The binder covers a mixed surface on a nucleotidyltransferase domain-containing protein from the PVC group: a hydrophobic patch at the start of a helix, acidic side chains beside it, and a neighbouring region of basic and aromatic residues.

Target sequence: MRRPKIDIPKKDIEEFCKKNHIDALALFGSVLSDQFNSESDIDFLVQFERDHKPSLFGIVRMEEELKVLFQRDIDLKTPFEISKFFREEVIKEAYPIYGSKRFQSHRSYS

The starting design, a 90-residue helical minibinder: SKKEKKKAIEKVKRLVEEFENEYEELSPSSPRARKEFRKELEEQKDEVEEELEEVEEDADDEDEEELDRLLLSLLEKLKSLLERRIAALA

The two are predicted to dock like this:
Amino acid sequence: MRRPKIDIPKKDIEEFCKKNHIDALALFGSVLSDQFNSESDIDFLVQFERDHKPSLFGIVRMEEELKVLFQRDIDLKTPFEISKFFREEVIKEAYPIYGSKRFQSHRSYS
Amino acid sequence: SKKEKKKAIEKVKRLVEEFENEYEELSPSSPRARKEFRKELEEQKDEVEEELEEVEEDADDEDEEELDRLLLSLLEKLKSLLERRIAALA
Repeated sequence: MRRPKIDIPKKDIEEFCKKNHIDALALFGSVLSDQFNSESDIDFLVQFERDHKPSLFGIVRMEEELKVLFQRDIDLKTPFEISKFFREEVIKEAYPIYGSKRFQSHRSYS
Repeated sequence: SKKEKKKAIEKVKRLVEEFENEYEELSPSSPRARKEFRKELEEQKDEVEEELEEVEEDADDEDEEELDRLLLSLLEKLKSLLERRIAALA
């Protein structure tokens, strides 16, 4: 598993995830690679609690909160915002930073 | 706030661009895979409809009227793309 190119403030992350009803949070993308640089965004993969999906503005506010923590632009994505073509690979290679719940590669239809 | 709306606009623009690219490249081959993908797109469409309602409820400030119109227009475009894809998978 590749290591993040950033420091992870675990306590702040735990507080953030609990406040926002997040089941799992992981890093993916360039932050795990040698391509990561001073202009790179930090990509997060997020799974919310089943009945607590945030609105678009809720997501934007969460990204601003993480931006304060990491001092970088943030892109917060659910697995379903990742191309279906790459979704399973992204989930497999993501670096977990919060939670024990697995990311879903298929939506649960009910 | 104006900053939050501008950021939301940028996010939806990226979603529209990504969806347009995937629409042309993604073609599930089995009837089961098509049915599952259609259900995923229906859920995404429902989410976009909820976002449209939220933006319309927040659209009350003359200073942000242009941003509200742009955001609504982008969300409507995203909804239309989803509807066309769902119909193609029916």

Binder helix 1 crosses target L56, F57 and V60 and reaches the acidic E63, E64 and D75. Helix 2 runs from target K84, R87, R107 and Y109 back to the hydrophobic patch, which helix 3 also touches. All structures and binding effects here are computed, not measured. Each trial mutates the incumbent, the best design so far.

## Trial 1: K3R

Problem: Binder K3, in helix 1, only grazes target E64. What does K3R do?

Solution: The mutation is predicted to be neutral. Arginine forms a salt bridge with target E64, perhaps too exposed to add much. The starting design remains the incumbent.

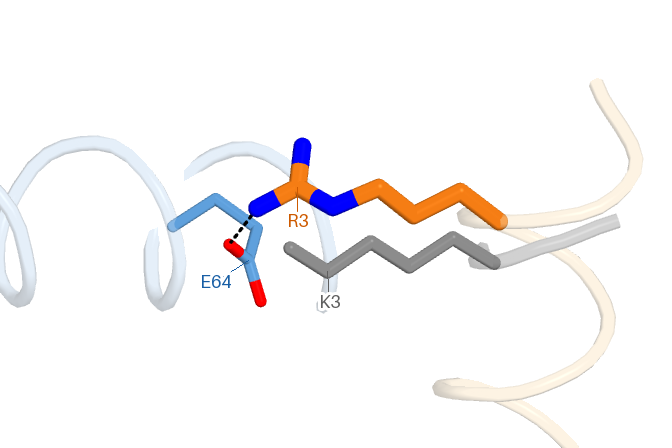
K3R beside target E64, with the old side chain gray, the new one orange and the target's residues blue. Only one of the repeated predictions is pictured each time, with dashes for its possible hydrogen bonds; the text follows the consensus of the predictions, so the two can differ.

## Trial 2: E40K+E43I+Q44H

Problem: In binder helix 2, E40 pairs with target R87 and contacts R107 and Y109. Binder E43 pairs with target R107, and Q44 brushes target F80 and R107. How does E40K+E43I+Q44H fare?

Solution: It is predicted to bind far worse. No reliable bound arrangement emerges, plausibly because two acidic partners of the target's arginines are gone.

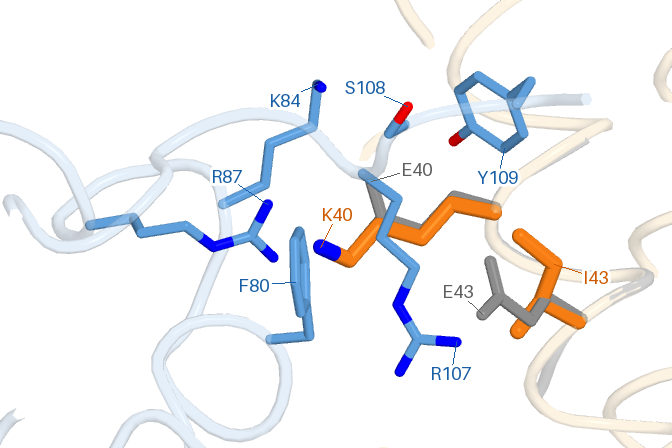
E40K and E43I overlaid on the incumbent's pose, near target R87, R107 and Y109.

## Trial 3: E40K

Problem: What happens when E40K alone replaces the binder's partner for target R87?

Solution: This too is predicted to be strongly deleterious, leaving the binder's placement uncertain. One charge reversal suffices, probably because lysine faces a basic patch. The effects of E43I and Q44H remain unresolved.

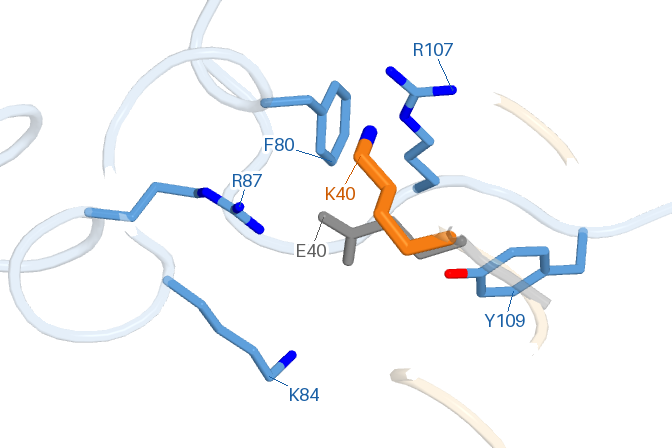
E40K overlaid on the incumbent's pose, among target K84, R87 and R107.

## Trial 4: L26R

Problem: L26, in a binder loop, lightly touches target K84 and F85. Does L26R matter?

Solution: Predicted binding is essentially unchanged, so the incumbent stays. Arginine rests against target F85 while binder E40 loses its packing against target R107, changes that may offset each other.

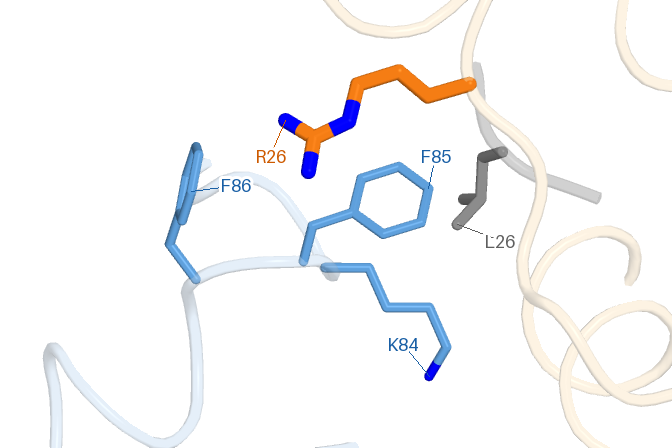
L26R beside target K84, F85 and F86.

## Trial 5: K39L+E40F+D58W

Problem: Along binder helix 2, K39 lies against target Y109, E40 pairs with target R87, and D58 has no consistent partner. What follows from K39L+E40F+D58W?

Solution: The set is predicted to diminish binding, and yields no dependable model of the complex. Losing the acid at position 40 is a plausible cause, though the other mutations may contribute.

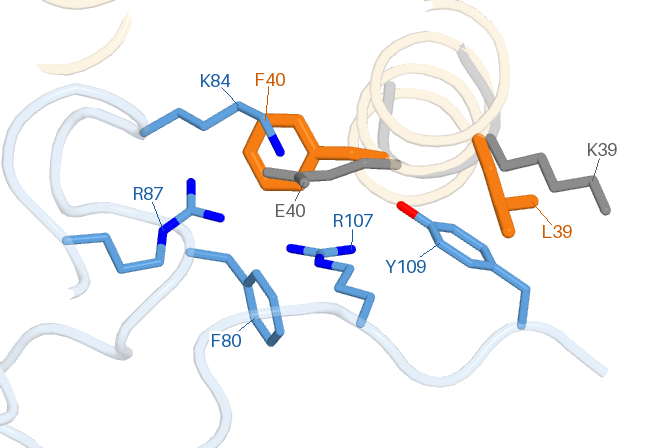
E40F and K39L overlaid on the incumbent's pose, near target R87 and Y109.

## Trial 6: K7N+K11A+Q44E

Problem: In binder helix 1, K7 touches target V60 and pairs with E64. Binder K11 bridges target E63 and D75, touches I59 and hydrogen-bonds to the L76 backbone. Binder Q44 skims target F80 and R107. What does K7N+K11A+Q44E do?

Solution: It is predicted to bind much worse, with no settled position on the target. The likely cost is removing two positive charges from the target's acidic patch.

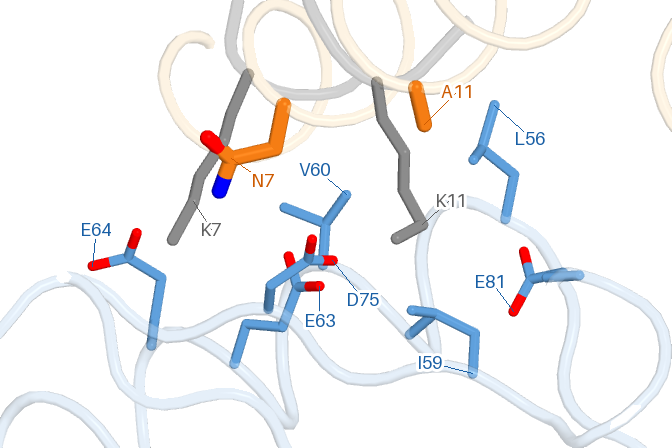
K11A and K7N overlaid on the incumbent's pose, near target E63, E64 and D75.

## Trial 7: K7P+K11Y+E22S

Problem: Binder K7 and K11 face the target's acids, while E22, further along helix 1, touches target S83. How does K7P+K11Y+E22S compare?

Solution: The combination is predicted to be severely deleterious, and its docking is uncertain. Both lysine charges disappear, and proline may also distort the helix.

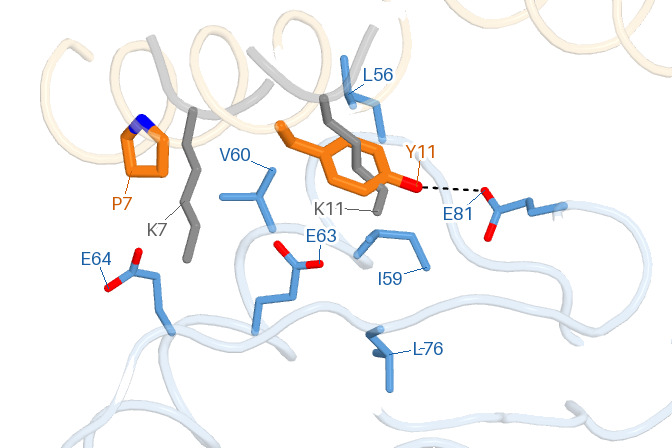
K11Y and K7P near target V60, E63 and E64.

## Trial 8: E43Q+E51K+L71M

Problem: Binder E51, in helix 2, lies against target S55 and L56 and hydrogen-bonds to the L56 backbone. Binder E43 pairs with target R107, and L71, in helix 3, touches target F57. What comes of E43Q+E51K+L71M?

Solution: It is predicted to diminish binding sharply, with no trustworthy bound structure. Lysine may suit the start of the target helix poorly, since exposed backbone NH groups favor hydrogen-bond acceptors, but its effect is not isolated.

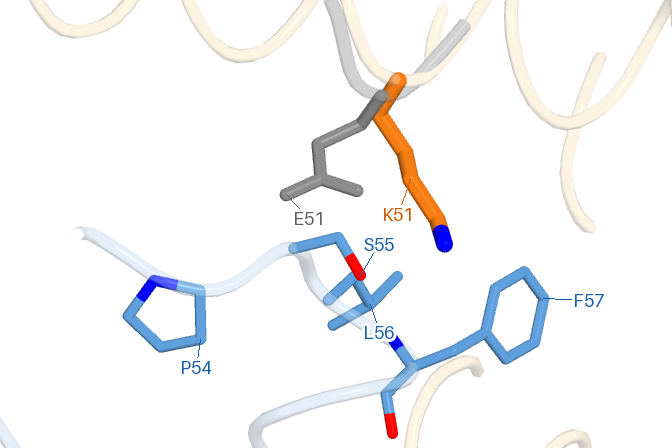
E51K overlaid on the incumbent's pose, beside target S55, L56 and F57.

## Trial 9: K7L+V12F+L15E

Problem: On binder helix 1, K7 contacts target V60 and E64, V12 touches target L56, and L15 grazes target E81. What is the effect of K7L+V12F+L15E?

Solution: The variant is predicted to bind far worse and cannot be placed reliably. A lost salt bridge, crowding by phenylalanine and repulsion from target E81 could each contribute.

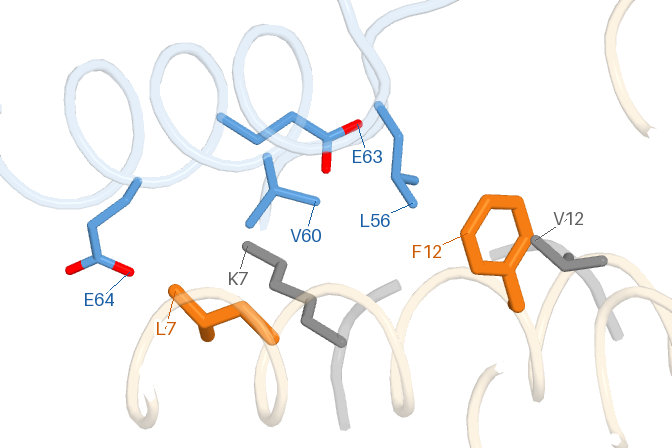
K7L and V12F near target L56, V60 and E64.

## Trial 10: L15I+E51Y+L71F

Problem: Binder L15 skims target E81, E51 hydrogen-bonds to the target L56 backbone, and L71 meets target F57. How does L15I+E51Y+L71F fare?

Solution: It is predicted to be deleterious. Isoleucine still skims target E81, and phenylalanine reaches both target L56 and F57. Tyrosine keeps the packing against target S55 and L56 but drops the hydrogen bond, a loss the added bulk may not repay.

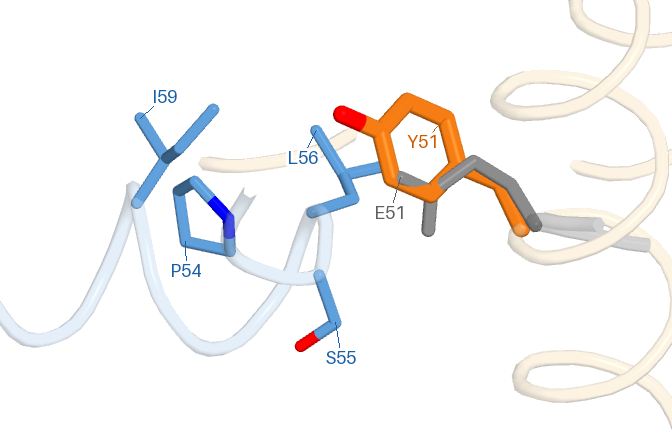
E51Y beside target S55, L56 and I59.

## Trial 11: K11Y+V12I+E43A

Problem: Binder K11 bridges target E63 and D75, V12 meets target L56, and E43 pairs with target R107. What does K11Y+V12I+E43A do?

Solution: Much worse binding is predicted, without a well-defined complex. As in trials 6 and 7, removing binder K11 is a suspect, although again it does not change alone.

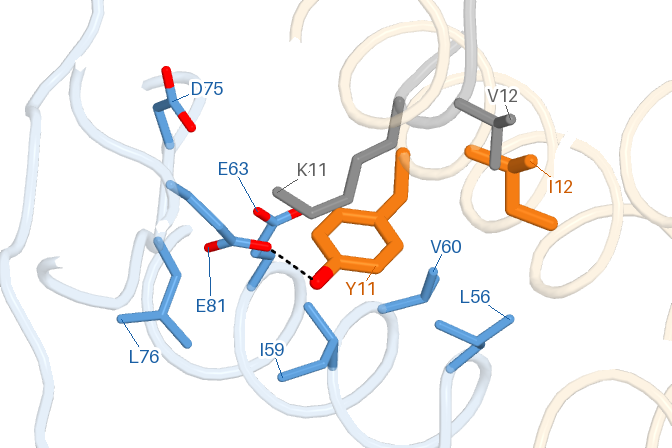
K11Y and V12I near target L56, E63 and D75.

## Trial 12: K7R

Problem: Binder K7 lies against target V60 and E64, forming a salt bridge with the latter. Does K7R, which keeps the charge, make a difference?

Solution: It is predicted to boost binding greatly, and the K7R design becomes the incumbent. Arginine still touches target V60, but now pairs with E63 and D75 and hydrogen-bonds to the I74 backbone. Its broad guanidinium group probably engages more partners at once than lysine can.

That gain apparently outweighs several costs. Binder K11 and V12 lose packing against target I59 and L56, binder E18 loses its salt bridge to target K77, and binder K3 and R14 sit near like charges.

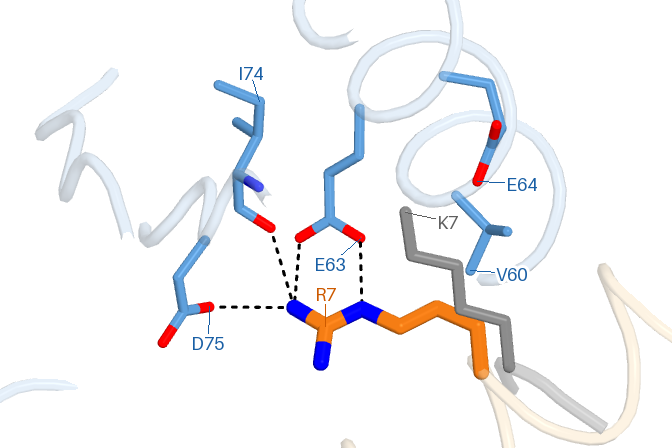
K7R among target V60, E63, E64, I74 and D75.

## Trial 13: L15A+F37W+E51F

Problem: In this incumbent, binder L15 rests on target E81 and F37, in helix 2, on target K84. Binder E51 still bonds to the target L56 backbone. What follows from L15A+F37W+E51F?

Solution: The set is predicted to be beneficial, and all three mutations join K7R. Alanine makes no steady contact, tryptophan stays on target K84, and phenylalanine covers target S55 and L56. Binder E54 now packs there too and takes over the backbone hydrogen bond. That handover may explain the contrast with trial 10, though no single mutation can be credited.

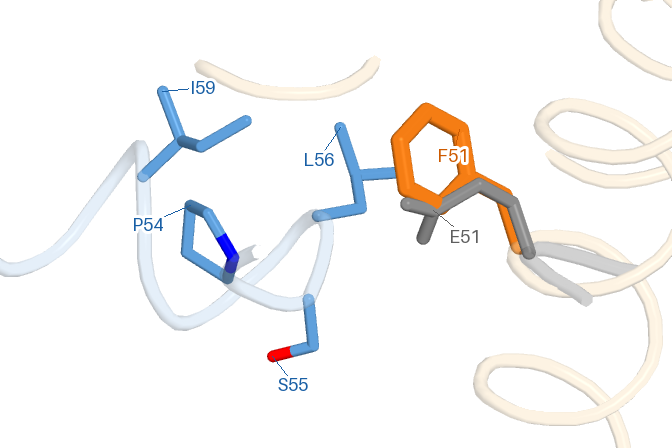
E51F beside target S55, L56 and I59.

## Trial 14: K5F+R7Y+K39Y

Problem: Binder K5, in helix 1, touches target F57, R7 engages target E63, I74 and D75, and K39 meets target Y109. How does K5F+R7Y+K39Y compare?

Solution: It is predicted to be strongly deleterious, leaving no clear binding mode. Tyrosine cannot reproduce arginine's salt bridges, which is probably the main cost.

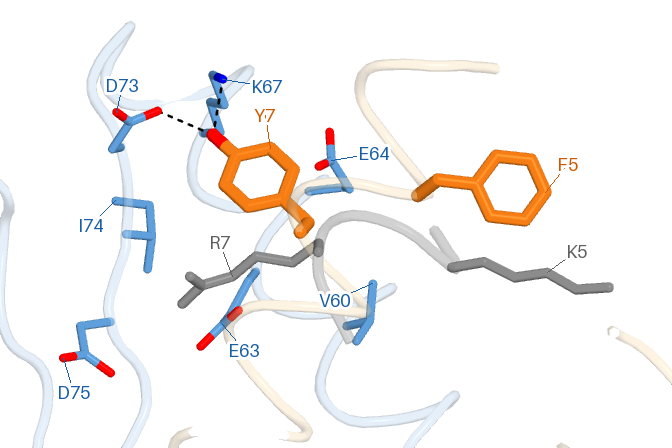
R7Y and K5F, with target V60, E63, I74 and D75.

## Trial 15: K5F+E40N+F51I

Problem: Binder K5 touches target F57, E40 pairs with target R87, and F51 covers target S55 and L56. What does K5F+E40N+F51I do?

Solution: The variant is predicted to bind far worse, and its placement is unreliable. This fits the earlier losses on replacing binder E40, although F51I or K5F, also present in trial 14, may share the blame.

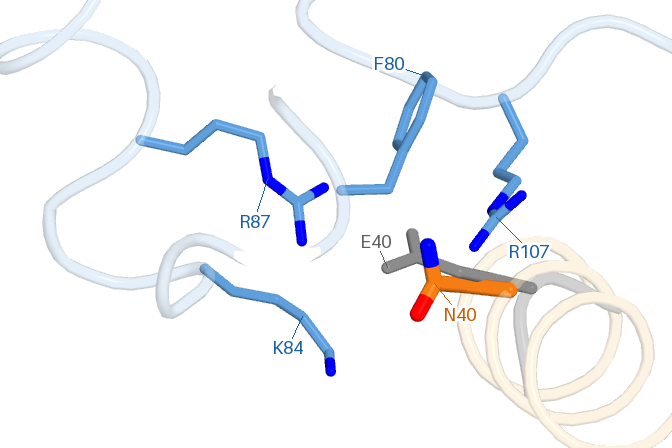
E40N overlaid on the incumbent's pose, near target K84, R87 and R107.

## Trial 16: E4V+K11E+E22L

Problem: On binder helix 1, E4 pairs with target R61, K11 bridges target E63 and D75, and E22 now grazes target K84. What comes of E4V+K11E+E22L?

Solution: These mutations are predicted to diminish binding severely, and no convincing complex results. Glutamate at position 11 likely repels the target's acids, while valine cannot pair with target R61.

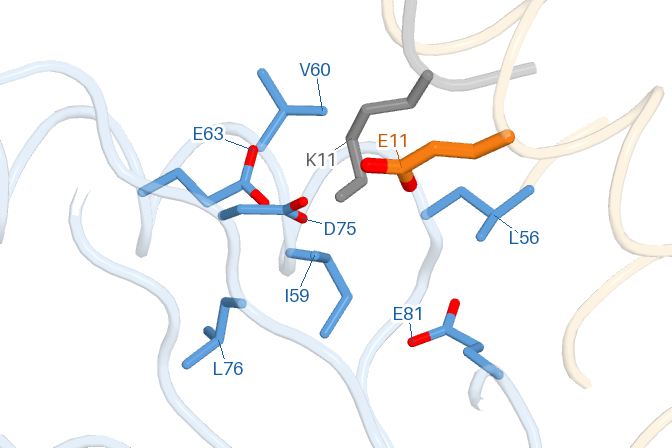
K11E near target E63, D75 and L76.

## Trial 17: R7I+E25G+L75D

Problem: Binder R7 engages target E63, I74 and D75. Binder E25, in helix 1, has no steady partner, and L75, in helix 3, brushes target L56. How does R7I+E25G+L75D fare?

Solution: It is predicted to bind much worse. The binder shifts, with isoleucine against target V60 and E64 and the new aspartate close to target E81. Losing arginine's polar network and bringing two acids together probably both hurt.

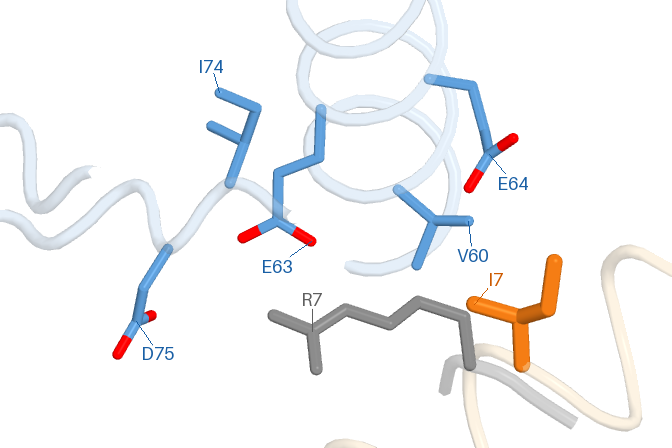
R7I among target V60, E63, E64 and D75.

## Trial 18: E18R+K39W+E43W

Problem: Binder E18, in helix 1, now only skims target K77, while K39 rests on target Y109 and E43 pairs with target R107. What is the effect of E18R+K39W+E43W?

Solution: The combination is predicted to bind better and becomes the incumbent. Arginine hydrogen-bonds to the target F80 backbone, despite nearby target R87. Binder W39 lies on target Y109, and W43 against target K53 and R107. Binder A8 and L26 also gain packing on target F57 and F85. Broad rings and the new hydrogen bond may together outweigh the lost salt bridge.

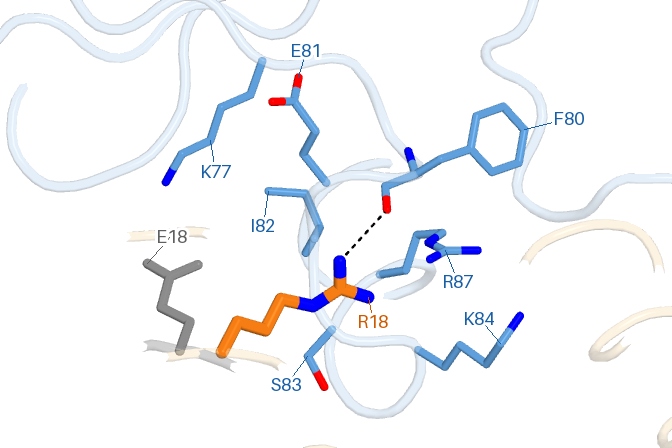
E18R near target K77, F80 and R87.

## The overall best design

The best design carries K7R+L15A+E18R+F37W+K39W+E43W+E51F. It is predicted to bind far better than the start, with a confidently modelled interface.

Final sequence: SKKEKKRAIEKVKRAVERFENEYEELSPSSPRARKEWRWELEWQKDEVEEFLEEVEEDADDEDEEELDRLLLSLLEKLKSLLERRIAALA

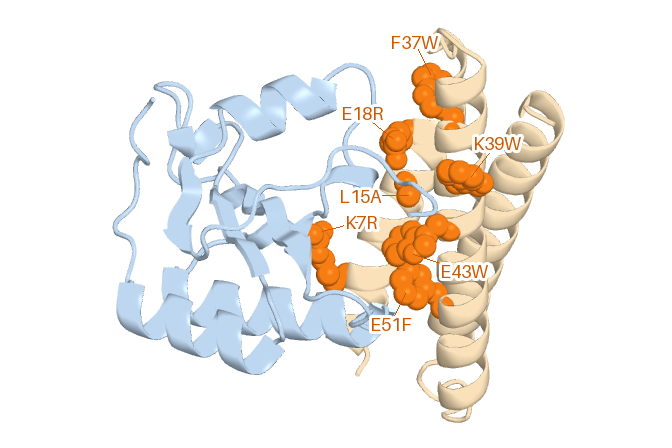
The final complex, with the target pale blue, the binder pale orange and side chains that differ from the start as orange spheres.

## What this target wants

The predictions favor opposite charges at two sites. Binder R7 and K11, supported by R14, serve the acidic patch around target E63 and D75, while binder E40 pairs with target K84 and R87. Single mutations establish the predicted preference over lysine for arginine at 7 and glutamate at 40. The case for K11 rests on combined mutations.

Around these anchors, the predictions favor aromatic packing: tryptophans at binder 37, 39 and 43 against target K84, Y109 and R107, and phenylalanine at 51 against target L56. All arrive in groups, so their separate value is unknown. Nonpolar binder A8, V55 and L71 cover the target's hydrophobic patch, where a hydrogen-bond acceptor, first binder E51 and later E54, meets the target L56 backbone.

The modelled results argue against removing or reversing the charges at binder 7, 11 and 40, placing acids near target E81, and giving up that backbone hydrogen bond without a replacement.